Scientist: The target is arsenate reductase.

Target sequence: MSPTPAPKPSVLFVCVHNAGRSQMAAGFLRELAGGSIEVRSAGSAPAETINPVAVDAMRELGIDITRNSPTLLDTDTVRTSDVVITMGCGDTCPIFPGKRYEDWVLDDPAGQGLDSVRRIRDEIRTRVEALIVDLAPDAGTKSTEPTITSTPITEAAAND

Starting minibinder sequence: SYVEREIEKSVRRVTAETIEEYKEKGIPLDFSALFLDIFKKANKDLYRLKKRLGLSEEEYAEYQFALMQFLYYYLKEVLKQQ

Structure prediction before any mutation:
């Protein structure tokens, strides 16, 4: 993207199904950044519907993610995003040279109950908060970019 | 284009071989597992083609998206027949 007078950064969250992790991350970023960041999400092999347990978990925090639908990742969306954050899609998110990619290691909420999904949700929130600090220059935040290493959620069999 | 046709040939062949492998080993035909496995194998074919034809990194990424998109719809179709 050529430099333009549009200062709003754009973030693309990608997981396999675009039904859990990337939807929750997008929901948090939209809610917490207050319109200062353009938010997108997609899946390399999208599901038909958003994970209903993820919907419930986000609703507990007053965030409605049901207006989004799982969407197939495409070239234009990746090419026009400033930051691409992968969340368990492995090699299925091709890499354009020079584009900023980050990989967030997170458990998959698919097939998990609400307690497990809450833990995944809370880890995602922490990482999104750090991302906002990095991308929102008016946040007044120290330049120390936290390495967000969440506590692993072992035996949480989630496939997203 | 020539590369797109080669991608389709590779995906069709690898899909058939991988499904047969899963059946022989008793592995469930899970869409996500098959998709990731087939993509990895077909992408090796595409990488060889990239080197042979001198495709740029940007062209390679674009063809990887073409592979991913073709595989997504193709595998959905194939699994309906199982």
């Amino acid at each position: 993207m050529s430099p333009t007078p549009a200062p709003k950064p754009s973030v693309l969250f990608v997981c396999v199904h675009n039904a859990g992790r990337s939807q929750m991350a997008a929901g948090f970023l939209r809610e917490l950044a207050g319109g200062s960041i353009e938010v997108r999400s997609a899946g390399s092999a999208p599901a038909e519907t958003i994970n209903p347990v993820a919907v419930d978990a986000m609703r507990e925090l007053g965030i409605d993610i049901t207006r989004n639908s799982p969407t197939l990742l495409d070239t234009d969306t990746v090419r026009t995003s400033d930051v691409v954050i992968t969340m368990g899609c492995g090699d299925t998110c091709p890499i354009f040279p020079g584009k900023r990619y980050e990989d967030w290691v997170l458990d998959d909420p698919a097939g998990q109950g609400l307690d497990s999904v809450r833990r995944i949700r809370d880890e995602i929130r922490t990482r999104v908060e750090a991302l906002i600090v990095d991308l929102a220059p008016d946040a007044g935040t120290k330049s120390t970019e936290p390495t967000i290493t969440s506590t692993p959620i072992t035996e949480a069999a989630a496939n997203d | 284009s020539y590369v797109e046709r080669e991608i389709e040939k590779s995906v069709r062949r690898v899909t058939a071989e991988t499904i047969e492998e899963y059946k022989e080993k008793g592995i469930p035909l899970d869409f996500s597992a098959l998709f990731l496995d087939i993509f990895k194998k077909a992408n090796k074919d595409l990488y060889r083609l990239k080197k042979r034809l001198g495709l740029s990194e940007e062209e390679y990424a674009e063809y990887q998206f073409a592979l991913m998109q073709f595989l997504y719809y193709y595998l959905k179709e194939v699994l309906k027949q199982q």

All structures here are modeled, so every effect on binding is a prediction rather than a measurement.

Binder M68, in helix 3, rests against target S44 and L73. What does M68Y do?

Colleague: It ranks far worse than the start. No reliable bound arrangement emerges, possibly because a rigid aromatic ring cannot fit where flexible methionine does.

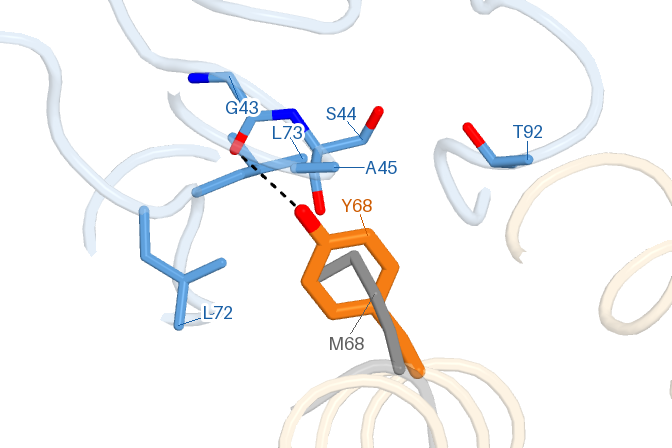
M68Y, with the old side chain in gray, the new one in orange, and target residues including S44, L73 and T92 in blue. These views use one predicted model apiece and draw its polar contacts as dashes; a bond that most other predictions lack is treated as absent in the text.

Scientist: Binder E62, on the same helix, forms a salt bridge with target R79 and touches F96. How about E62L?

Colleague: The ranking is about the same, so the starting design stays. Leucine keeps the contact with target F96 but gives up the salt bridge, which suggests that this charge pair is dispensable.

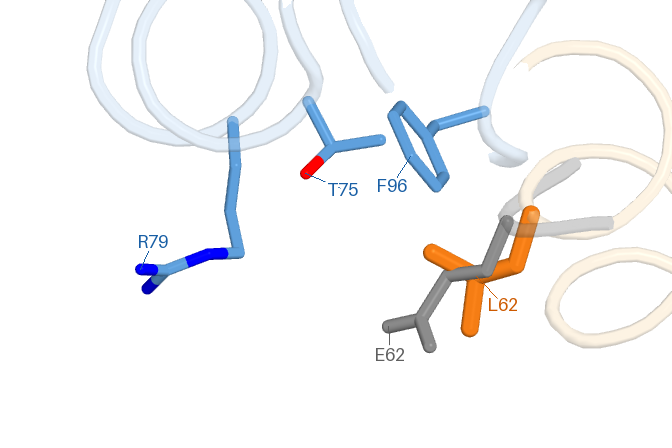
E62L beside target T75, R79 and F96.

Scientist: What if M68E puts a charge where methionine meets target S44 and L73?

Colleague: That makes a poorer predicted binder than the start. Its placement is uncertain, but burying a carboxylate beside a leucine is probably costly.

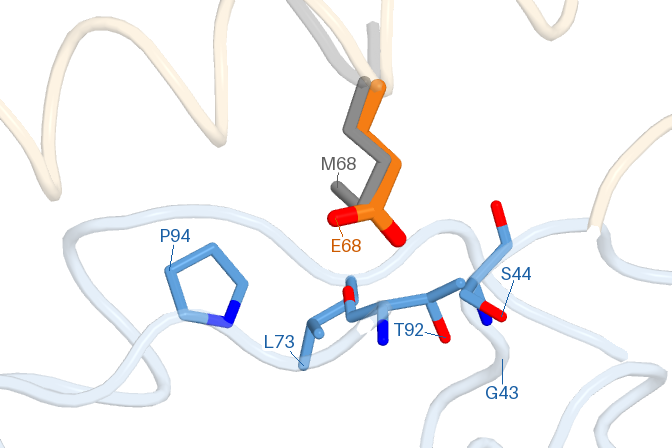
M68E near target S44, L73, T92 and P94.

Scientist: Binder E57, early in helix 3, lies against target P97. How does E57M fare?

Colleague: It ranks roughly level with the start and is not kept. Methionine still meets target P97, and binder K76 gains a salt bridge to target E48. The charge at position 57 seems to matter little.

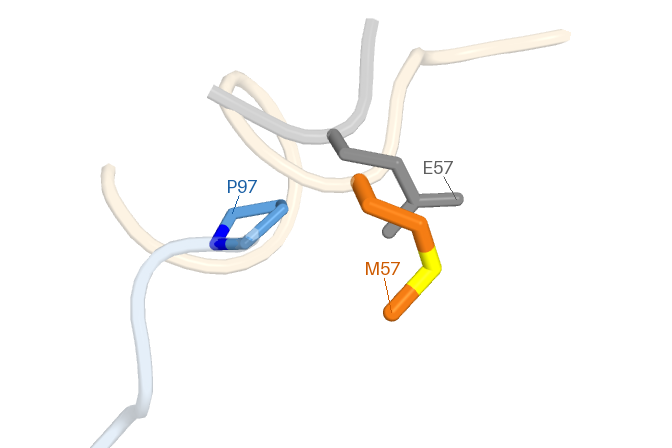
E57M next to target P97.

Scientist: And M68I, replacing the methionine by target S44 and L73 with a branched side chain?

Colleague: This mutant ranks better and becomes the best design so far. Isoleucine settles against target T92 and P94 instead. Given the tyrosine and glutamate results, the site appears to suit a compact, nonpolar residue.

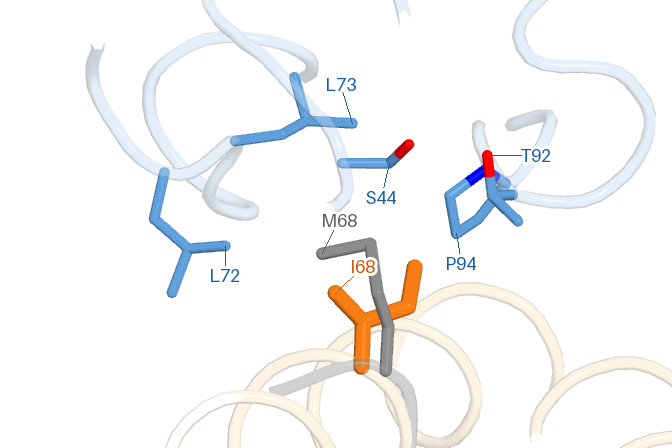
M68I among target S44, L73, T92 and P94.

Scientist: Further along helix 3, binder Y72 covers target A45, P46 and L72. What does adding Y72W do?

Colleague: It ranks far worse than M68I alone. Tryptophan touches the same target residues, so the contacts don't explain the drop.

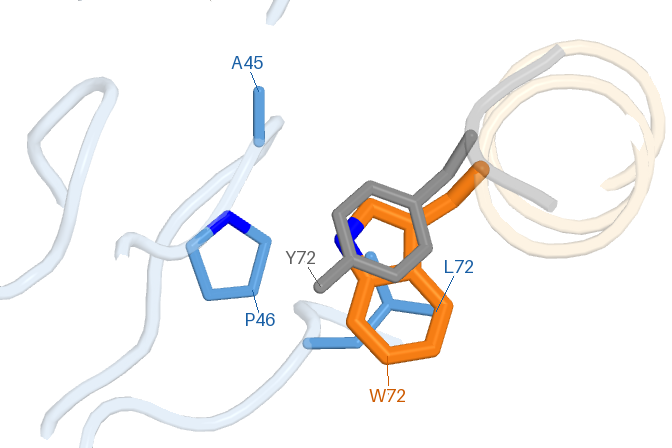
Y72W with target A45, P46 and L72.

Scientist: Binder E57 touches target P97, and binder Y73 touches target L72. What comes of E57R+Y73L?

Colleague: The pair ranks worse than the best design so far. Arginine stays by target P97, but leucine finds no consistent partner. Binder S32 and E62 also lose their packing against target H17 and F96, respectively. Losing tyrosine's reach may be the cause, though neither swap is tested alone.

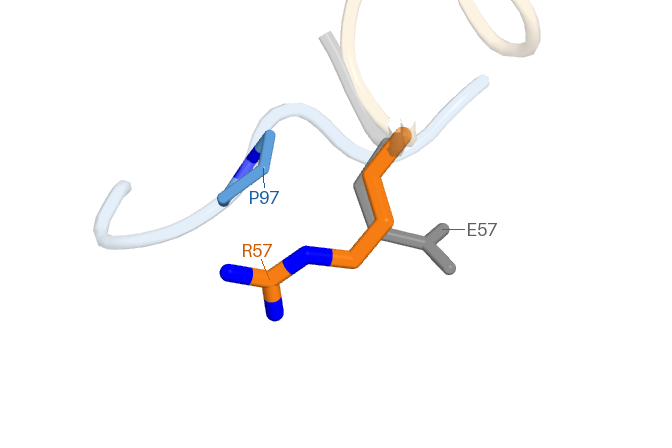
E57R beside target P97.

Scientist: Binder A61, in helix 3, faces target F96. What happens with A61L?

Colleague: It is a far poorer predicted binder than the M68I design, with no dependable position on the target. Alanine may allow a close approach that leucine blocks.

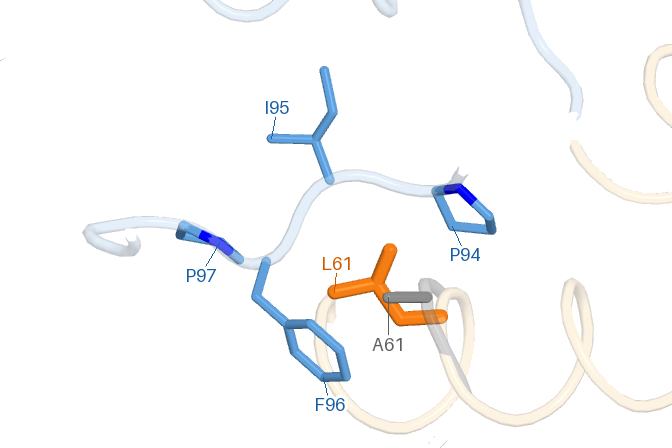
A61L near target P94, I95, F96 and P97.

Scientist: How does A61M compare, putting an unbranched chain at that contact with target F96?

Colleague: It also ranks far worse than the best design so far. Methionine reaches target P94, I95 and F96, while binder E57 leaves target P97. The extra bulk probably displaces the helix despite touching more of the loop.

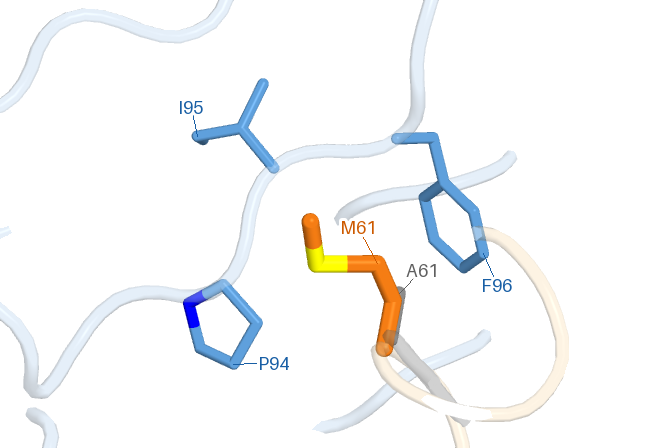
A61M with target P94, I95 and F96.

Scientist: In helix 2, binder F39 lies on target D91 and T92. What about F39I?

Colleague: That ranks worse than M68I alone. Isoleucine only grazes target T92, and packing is lost between binder S32 and target H17 and between binder I68 and target T92. The ring's reach seems to help seat the binder on this loop.

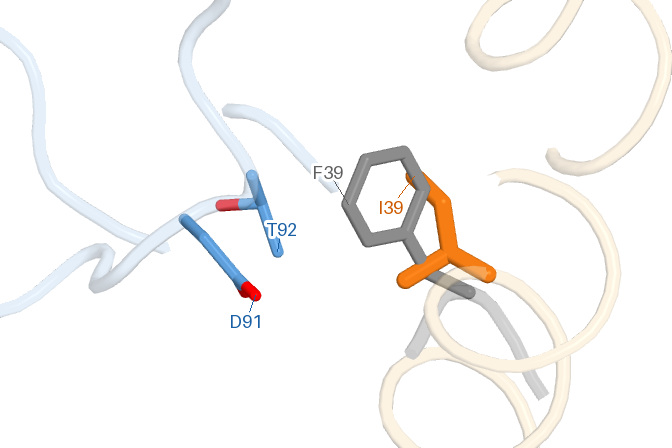
F39I near target D91 and T92.

Scientist: Binder F65, midway along helix 3, sits among target L73, D74, T75, V78, P94 and F96. What is the effect of F65A?

Colleague: The mutant ranks far worse than the best design so far and cannot be placed with any certainty. A methyl group likely leaves this largely hydrophobic pocket unfilled.

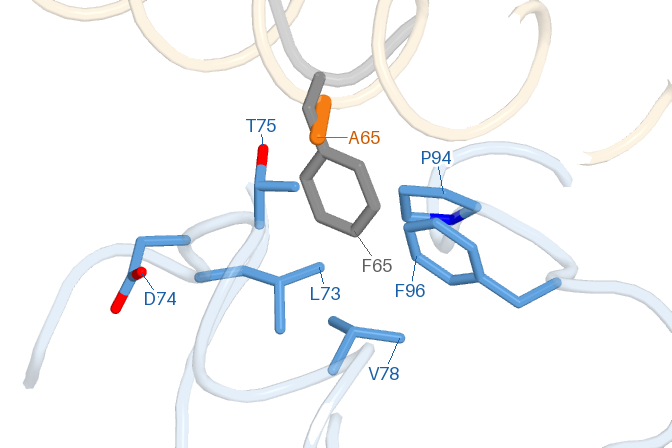
F65A amid target L73, V78, P94 and F96.

Scientist: F35M+F65I changes that pocket residue along with binder F35, in helix 2, which touches target S44 and A45. How does it rank?

Colleague: Better, so both swaps join M68I. Isoleucine keeps the pocket contacts, while methionine touches only target A45. Binder Q69 gains a hydrogen bond to the backbone of target L73, and binder E58 reaches target P97, though binder S32 stops packing against target H17. Isoleucine may let helix 3 sit more snugly, but the credit cannot be assigned to either swap.

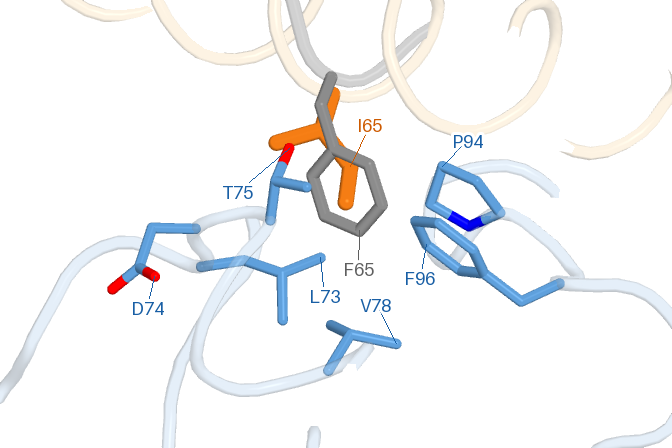
F65I amid target L73, V78, P94 and F96.

Scientist: On this new background, what does A61L do where alanine meets target F96?

Colleague: It ranks far worse than the best design so far, again without a trustworthy bound structure. A smaller neighbor at binder position 65 apparently makes no room for it.

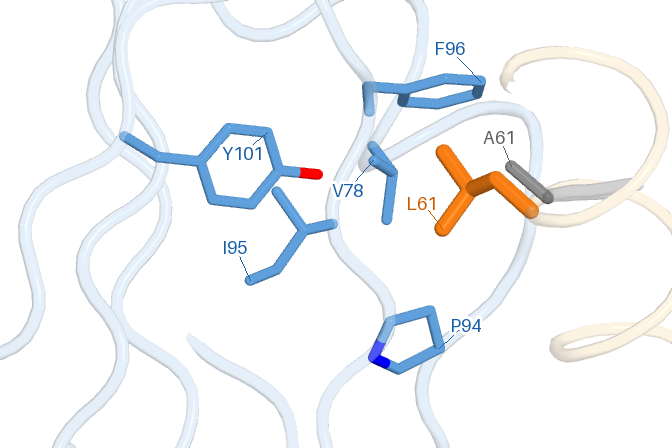
A61L near target V78, P94, F96 and Y101.

Scientist: Binder M35 touches just target A45. What does M35W give?

Colleague: A better predicted binder, which is carried forward. Tryptophan spans target S44, A45 and T92, although binder I68 loses touch with that threonine. The broad ring plausibly helps by bridging two target loops.

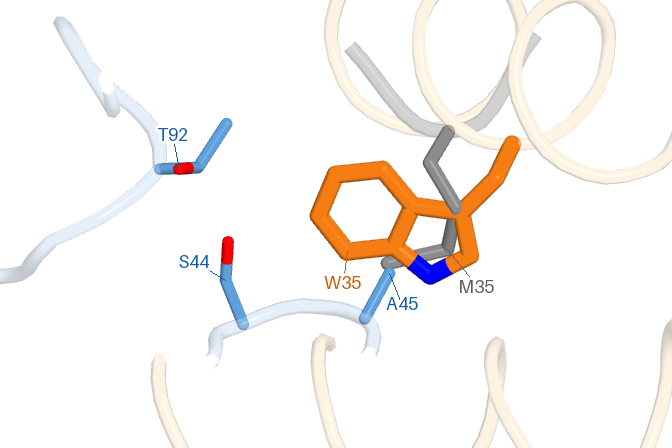
M35W with target S44, A45 and T92.

Scientist: Binder A61 contacts target F96, and binder I65 contacts target L73, D74, T75, P94 and F96. What about A61W+I65Y?

Colleague: It ranks far worse than the W35 design. Both rings contact target T75, V78 and P94, among others, and hydrogen-bond to the P94 backbone. However, binder Q69 loses its backbone hydrogen bond, and binder E58 and E62 come away from target P97 and F96, respectively. Crowding is a likely cause, consistent with the other swaps at position 61.

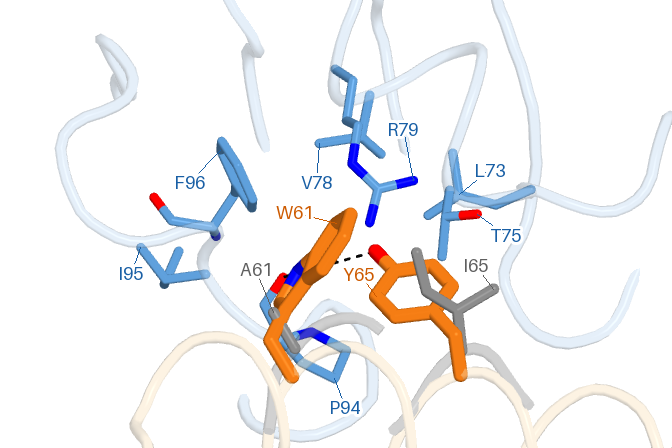
A61W+I65Y among target L73, T75, V78, P94 and F96.

Scientist: With binder F39 on target D91 and T92, and binder E57 on target P97, how does F39S+E57I do?

Colleague: It is a poorer predicted binder than the best design so far. Isoleucine still meets target P97, but serine merely brushes T92. Binder W35 picks up target V16, while binder I68 loses target P94. The earlier F39I result points to the missing ring, though E57I may contribute.

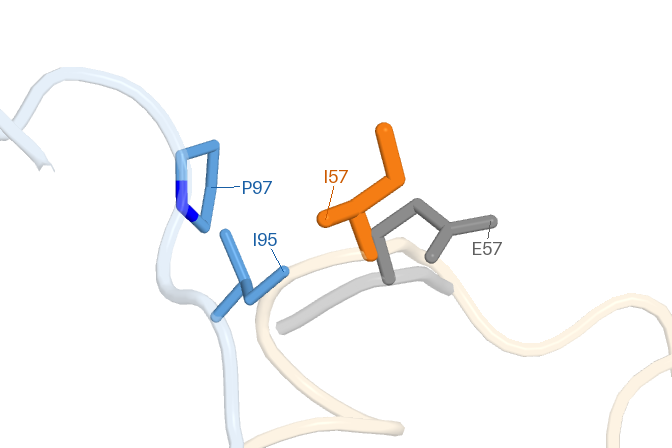
E57I beside target I95 and P97.

Scientist: Binder I65 occupies the pocket between target L73 and F96, and binder I68 touches target S44 and P94. What happens with I65Q+I68W?

Colleague: This mutant ranks far worse than the W35 design, and its docking is unresolved. A polar amide in the pocket, an oversized ring next to it, or both could be responsible.

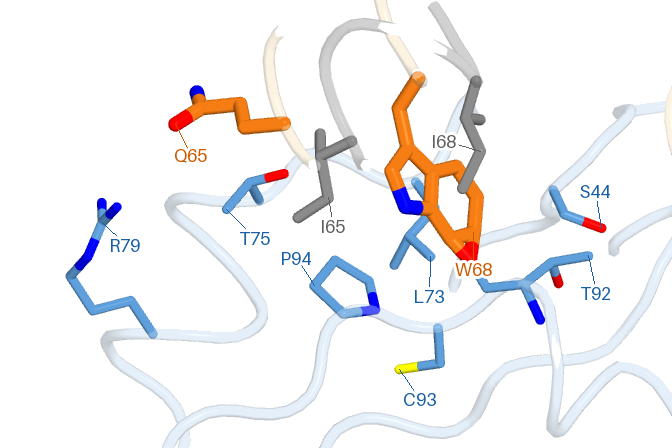
I65Q+I68W near target S44, L73, T92 and P94.

Scientist: Which design is best overall?

Colleague: The one carrying F35W+F65I+M68I, which ranks far better than the start and has a confidently predicted interface.

Final sequence: SYVEREIEKSVRRVTAETIEEYKEKGIPLDFSALWLDIFKKANKDLYRLKKRLGLSEEEYAEYQIALIQFLYYYLKEVLKQQ

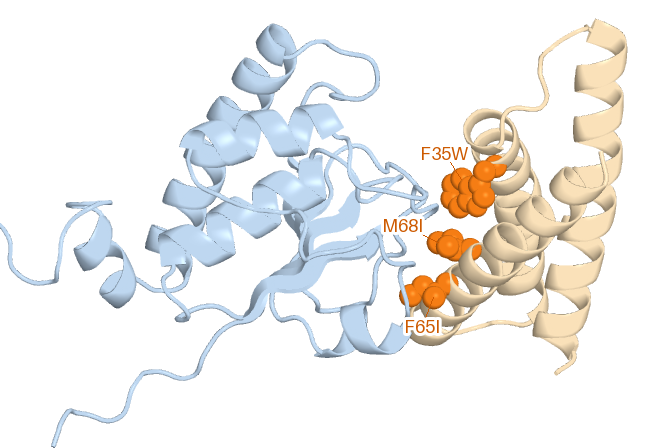
The final complex, with the target in pale blue, the binder in pale orange, and the F35W, F65I and M68I side chains as orange spheres.

Scientist: What does this target want from a binder?

Colleague: The predictions favor compact, nonpolar side chains at the center of helix 3: tiny A61 against target F96, I65 in the pocket lined by target L73, P94 and F96, and I68 by target S44 and P94. Around these they favor aromatics, with binder W35 spanning target S44, A45 and T92, binder F39 on target D91 and T92, and binder Y72, probably with Y73, on target L72.

Polar contacts complete the modeled interface. Binder S32 hydrogen-bonds to target H17, and binder Q69 and Y72 to the target backbone at L73 and P46. Binder E58 and E62 pair with target R79, and binder K76 with target E48. Binder positions 57 and 62 can each lose their charge with little predicted effect.

The binder changes that the predictions disfavor are enlarging position 61, shrinking 65 to alanine, putting a large ring or a negative charge at 68, removing the ring at 39, and using tryptophan at 72. A side chain's fit appears to matter more than how much of the target it touches.